Mutating a minibinder against a putative antitoxin

The target is a protein of a putative toxin-antitoxin system antitoxin component family, from unclassified Elusimicrobiota.

Target sequence: MTKKSEKGRRKTSLSRSTAEPTPAYGFELGKTGRRIIAIRGGFDYKEMHSVQLEYELPDRDFARLIGVSGKTLFRIKRSAAKLSSLSADRVYRLEKTLSLAAKVLGTRAGALSWLRRPQQGLGGAVPLELLDTEPGYEQVQLLLNRLELGVMP

Starting minibinder: GLIARVESLLKHQKGALKQKLSQRDFENLEILFDAYPAIAASGDPNSPKGVAKMAELARRMQAIVDKFEAA

In silico complex, binder last:
């Protein structure tokens, strides 16, 4: 790749290739197209750790949400290892959810507060606790979209 | 104020709310009421964006309360 490391001229991002490119330098959370490429190429630990820090989660809770043991999370951080495809997908769901919640609720702090509180729109469930499964993630997305729609003119 | 009134309605007059409001409006009131204090209790409730969002949520709750009181 030339100095245009950010430019994604390769078509492998949406193919069934197992050899995915590394995400562009300074890749920001919330850029969906570049995130799909990163998930298929295996997130590095720095991007995973950035999401953990944004959520303000201790290792134990974060490991549970991304579907790894505490020992596995420690090894990933110590060895700068790439995540499995499953764990990378879960990190992406966490990132996408926080980005949407911050948009809908105005701030990241408000989003984090909302994610940690029981919601009547989820039958009393806490949104953060639902994000470890695809159905739970979908329910949280639907609720955030419902909140967002009420802000349109 | 409005938030205290909504809290009282949801705690003590839920049946009347369901009877007079559409199901959608009742559910929206619950969803809005849960979102408002989450922002207020966050670590940055006074940011310009946080304040604006709380005001928007309050306006939407007031509109639903007005429907309830008119019914």
């Amino acid at each position: 790749m030339t100095k245009k490391s950010e430019k994604g001229r390769r078509k492998t991002s949406l193919s069934r290739s197992t050899a995915e490119p590394t995400p562009a330098y300074g890749f920001e959370l919330g850029k969906t197209g570049r995130r799909i490429i990163a998930i298929r190429g295996g997130f590095d630990y720095k991007e995973m750790h950035s999401v953990q820090l944004e959520y303000e989660l201790p290792d134990r809770d974060f490991a549970r949400l991304i579907g790894v043991s505490g020992k596995t999370l420690f090894r990933i951080k110590r060895s700068a290892a790439k995540l499995s495809s499953l764990s990378a997908d879960r990190v992406y769901r966490l990132e996408k959810t926080l980005s949407l919640a911050a948009k809908v609720l105005g701030t990241r702090a408000g989003a984090l507060s909302w994610l940690r509180r029981p919601q009547q729109g989820l039958g009393g469930a806490v949104p953060l606790e639902l994000l470890d499964t695809e159905p739970g993630y979908e329910q949280v997305q639907l609720l955030l979209n419902r909140l967002e729609l009420g802000v349109m003119p | 104020g409005l938030i205290a009134r909504v809290e009282s309605l949801l705690k003590h007059q839920k049946g009347a709310l369901k009877q007079k409001l559409s199901q959608r409006d009742f559910e929206n009131l619950e969803i809005l009421f849960d979102a408002y204090p989450a922002i207020a209790a966050s670590g940055d409730p006074n940011s310009p964006k946080g304040v604006a969002k709380m005001a928007e949520l309050a306006r939407r709750m007031q509109a639903i309360v007005d429907k309830f009181e008119a019914a």

Nothing here is measured: the structures are predictions, and each effect is judged by how the predicted interface scores.

Round 1 makes the mutation R60->H in helix 3 of the binder, which is predicted to be neutral. The arginine hydrogen-bonds to the backbone of target L147 and rests against G150, whereas histidine lies against target V151 and M152. Binder K49 also loses contact with target G106. The new packing may offset these losses. The starting design remains the baseline.

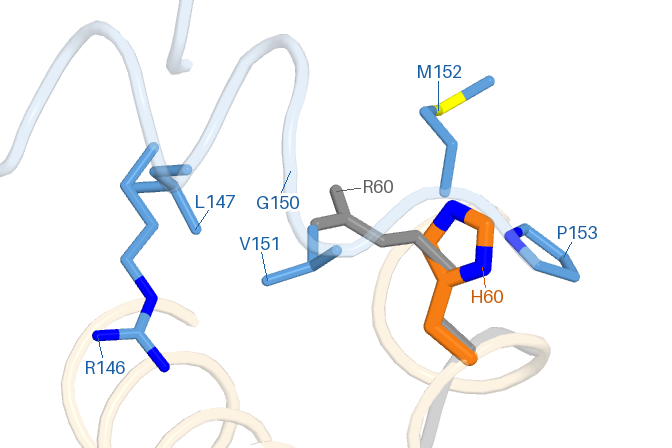
R60->H with target R146, L147 and G150 to P153, showing the old side chain in gray, the new one in orange and target residues in blue. Throughout, dashed lines are the polar contacts of just the one model drawn; the description keeps to bonds found in a majority of the models.

Round 2 tries A38->Q in helix 2, and computed binding goes down sharply. Alanine sits against target S113 and W114, with its backbone hydrogen-bonded to S113. Glutamine bonds to target Q119 instead, and the binder shifts, rearranging contacts at its own E30, I31, D34 and S42. The longer side chain probably does not fit where the methyl group does.

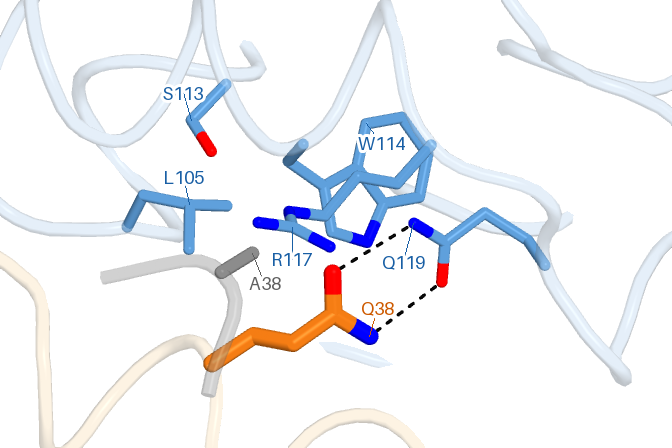
A38->Q with target L105, S113, W114, R117 and Q119.

In round 3, I31->Y in helix 2 is far inferior to the baseline by the score. Isoleucine nestles against target L143, R146 and L147, a largely hydrophobic patch suited to an aliphatic side chain. The tyrosine variant cannot be placed on the target with confidence, so crowding by the ring is only a plausible explanation.

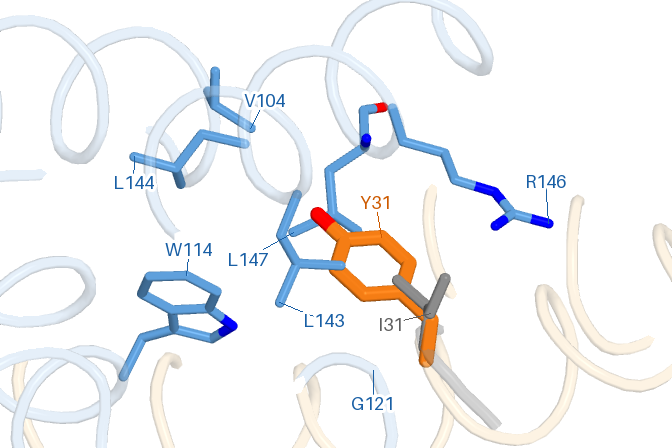
I31->Y laid onto the earlier design's pose, with target residues including W114, L143, R146 and L147.

Round 4 introduces G50->D in helix 3, and the modelled interface deteriorates severely. Both residues only graze target T107. Binder S42 gains a hydrogen bond to the backbone of target G110, while binder A38 loses its bond to target S113. A carboxylate may be awkward at this edge, though the contacts hardly explain so large a drop.

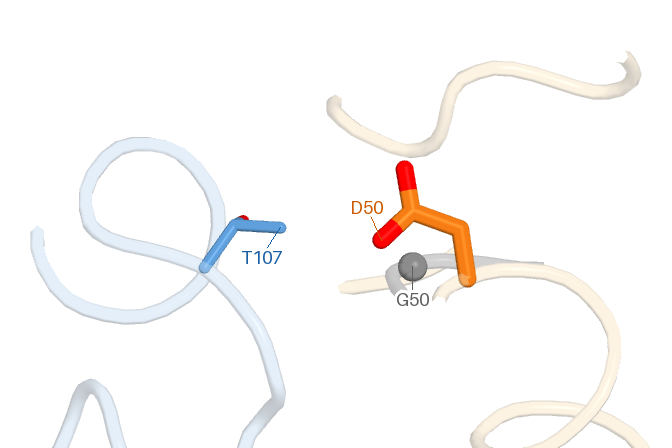
G50->D with target T107.

Round 5 tests A38->F in helix 2, which is predicted to be strongly deleterious. The ring keeps contact with target S113 and W114 and reaches R117, but the backbone hydrogen bond to S113 disappears. Binder S42, K53 and R60 gain hydrogen bonds, while binder E30 and D34 lose packing against target Q120 and Q119, respectively. The added contacts apparently cannot make up for disturbing a close fit.

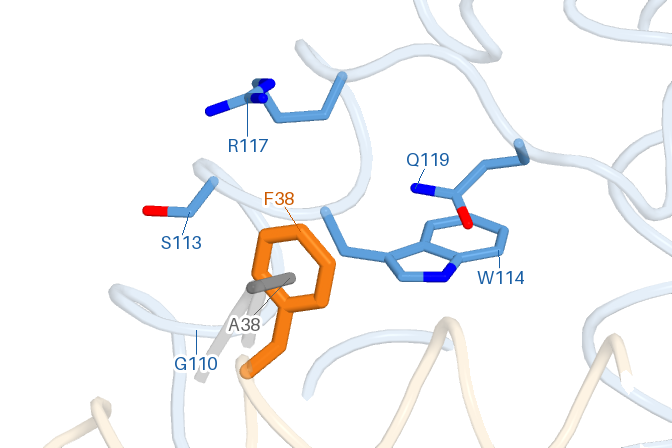
A38->F with target G110, S113, W114, R117 and Q119.

With D44->S in a binder loop, round 6 leaves computed binding about level. Aspartate brushes target A109, and serine is just as loosely placed near target T107 and A109, suggesting a peripheral position. Binder D34 loses one of its hydrogen bonds to target Q120 at no evident cost. The mutation is not kept.

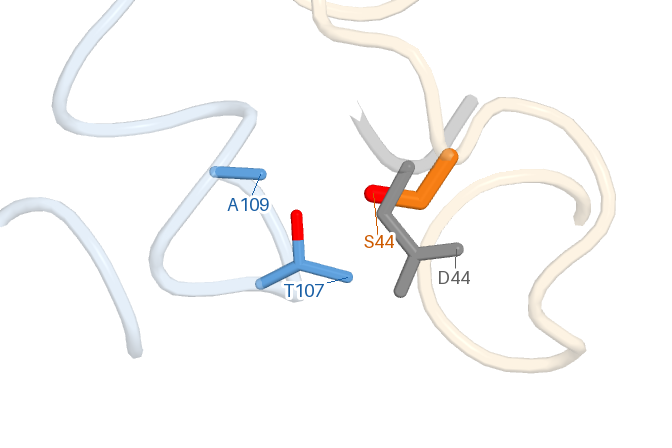
D44->S with target T107 and A109.

Round 7 makes D34->Q in helix 2, and the variant is predicted to bind much worse. Aspartate lies against target Q119 and Q120 and hydrogen-bonds to both the backbone and the side chain of Q120. Glutamine preserves the packing but makes neither bond. The short carboxylate seems to have the reach and geometry needed to accept them.

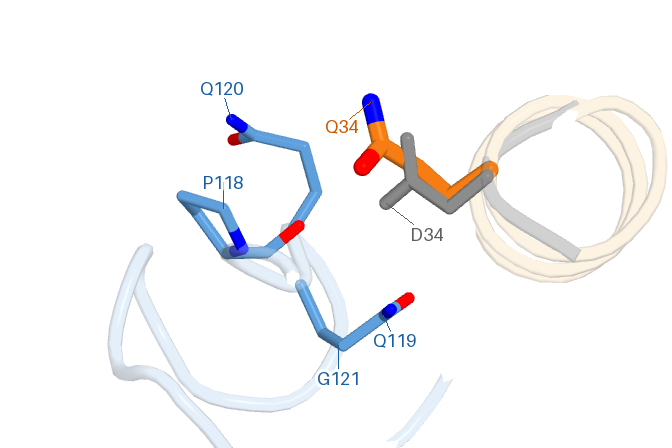
D34->Q with target P118, Q119, Q120 and G121.

In round 8, A35->G in helix 2 sends computed binding steeply down. The alanine methyl presses on target L147, while glycine only skims target L105, W114 and L147. Binder P37 gains contact with target R117, but binder A38 loses its bond to target S113. Lost hydrophobic packing and a more flexible helix could both contribute.

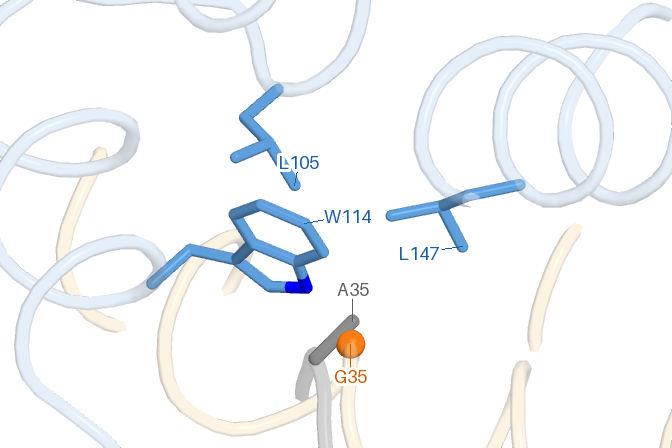
A35->G with target L105, W114 and L147.

Round 9, E27->A in helix 2, is inferior by the score. Glutamate forms a salt bridge with target R146, which alanine scarcely reaches. Binder R24 also ceases to sit near that arginine, but any relief of repulsion appears too small to pay for the lost charge pair.

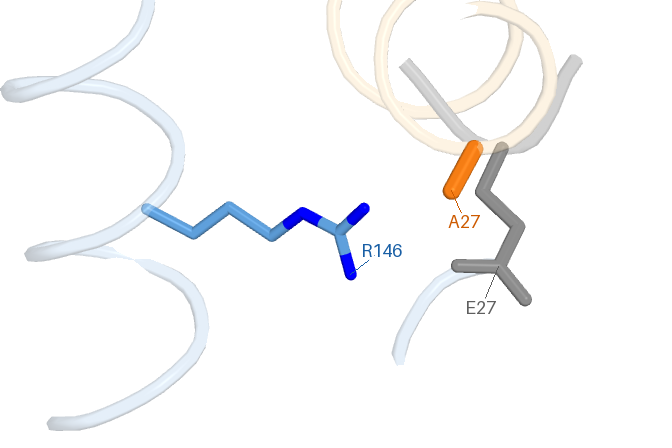
E27->A with target R146.

Round 10 puts E30->L into helix 2, and the modelled interface holds steady. Leucine leans on target Q120 just as glutamate does, which suggests that this contact needs no charge. The baseline keeps E30.

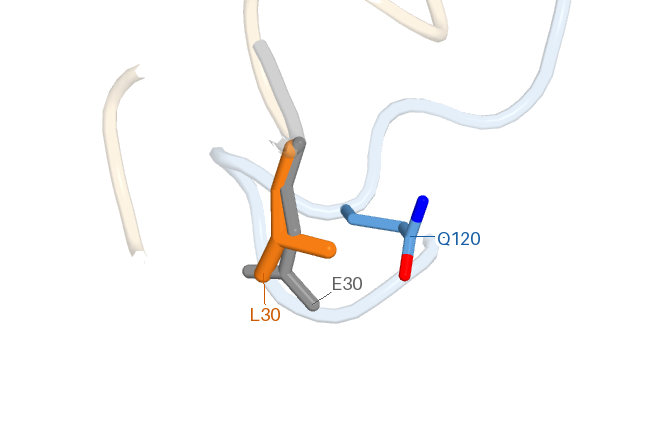
E30->L with target Q120.

Round 11 tries A38->G in helix 2, giving a design predicted to bind far worse. Alanine's packing against target S113 and W114 is lost along with its backbone hydrogen bond, leaving faint contact with target G110, S113 and R117. Since glutamine and phenylalanine also fare badly, the site seems to need a methyl group while having room for little more.

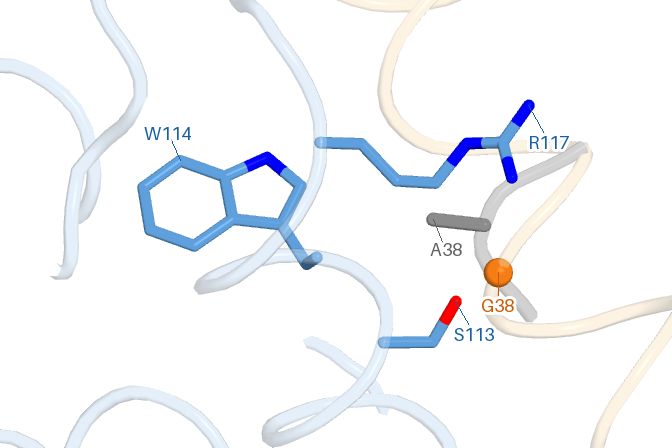
A38->G with target S113, W114 and R117.

In round 12, R24->K in helix 2 is predicted to be neutral. Arginine holds its positive charge near target R146, whereas lysine hydrogen-bonds to the backbone of target M152. The exchange looks favorable, but perhaps neither interaction carries much weight. The baseline is still the starting design.

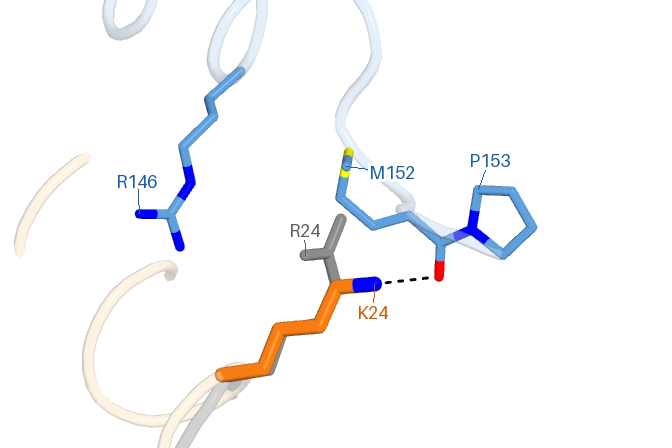
R24->K with target R146, M152 and P153.

Round 13 introduces G50->S in helix 3, and computed binding goes up. Like glycine, serine has only glancing contact with target T107, and binder D34 loses its bond to the side chain of target Q120, so the contacts do not explain the gain. Serine may steady the helix without bringing aspartate's charge. This variant becomes the baseline.

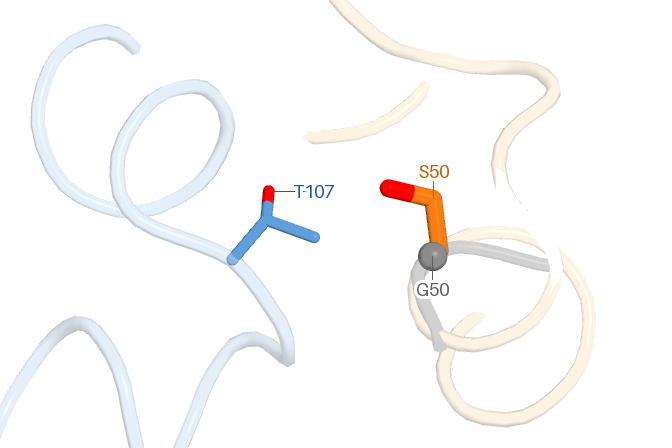
G50->S with target T107.

Round 14 adds D34->N in helix 2, and the modelled interface deteriorates greatly. In the new baseline, aspartate still rests on target Q119 and Q120 and bonds to the Q120 backbone. Asparagine is nearly the same size, yet hardly engages either residue. Together with the glutamine result, this suggests that the charged carboxylate itself matters.

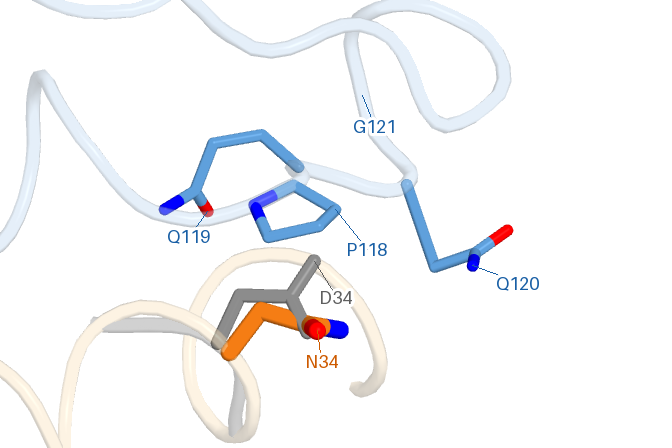
D34->N with target P118, Q119, Q120 and G121.

Round 15 tests E27->Y in helix 2, which is predicted to be deleterious. The salt bridge to target R146 is gone, and tyrosine finds no lasting contact in its place. A small and a large uncharged replacement both fall short, pointing to the negative charge as what counts.

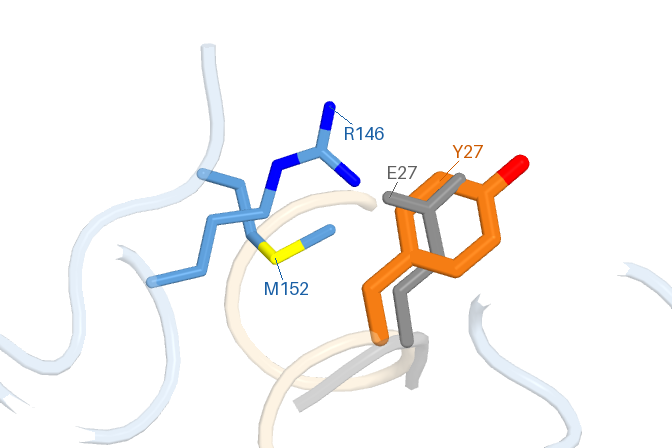
E27->Y with target R146 and M152.

Round 16 makes P37->E in helix 2, and the modelled interface improves. Both residues are only marginally in touch with target R117, and no salt bridge appears. Binder D34 regains its bond to the side chain of target Q120 but loses contact with Q119, and binder K49 leaves target G106. Removing a proline may let the helix sit more regularly, though the contacts do not settle the cause. The mutation is carried forward.

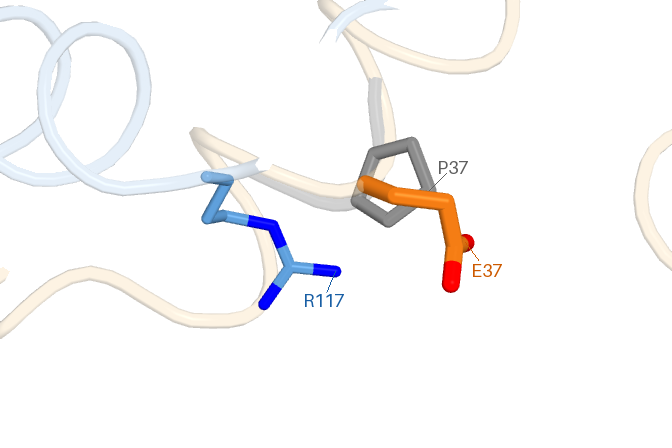
P37->E with target R117.

The best design combines G50->S and P37->E. It is predicted to bind far better than the starting design, and its interface is modelled with confidence.

Final sequence: GLIARVESLLKHQKGALKQKLSQRDFENLEILFDAYEAIAASGDPNSPKSVAKMAELARRMQAIVDKFEAA

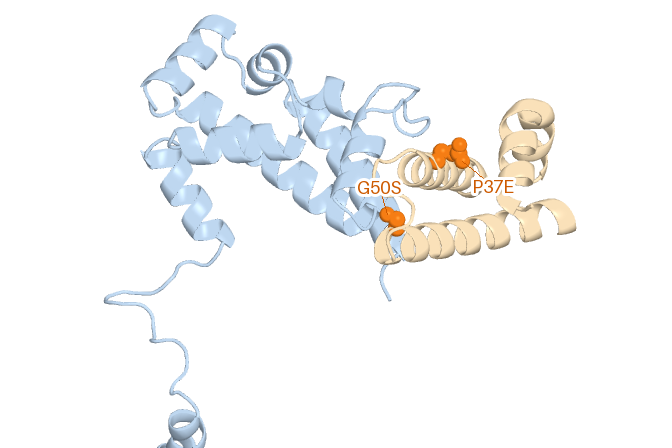
The whole final complex, with the target in pale blue, the binder in pale orange and the side chains from G50->S and P37->E as orange spheres.

Against this target, the predictions favor a binder whose helix 2 presents a closely fitted nonpolar face. Binder I31 supplies an aliphatic side chain for target L143, R146 and L147, binder A35 a methyl for target L147, and binder A38 a methyl for target S113 and W114. Acidic residues are favored alongside, with binder E27 pairing with target R146 and binder D34 hydrogen-bonding to target Q120. Binder N28, I39, S42 and K53 also contact the target, but their preferences are untested.

Binder positions 24, 30, 44 and 60 each tolerate the one substitution tried, and the computed gains come at the fringe of the interface, where serine at 50 and glutamate at 37 replace a glycine and a proline within helices. The predictions disfavor tyrosine at 31, glycine at 35, either enlarging or removing the methyl at 38, aspartate at 50, and giving up the carboxylate at 27 or 34.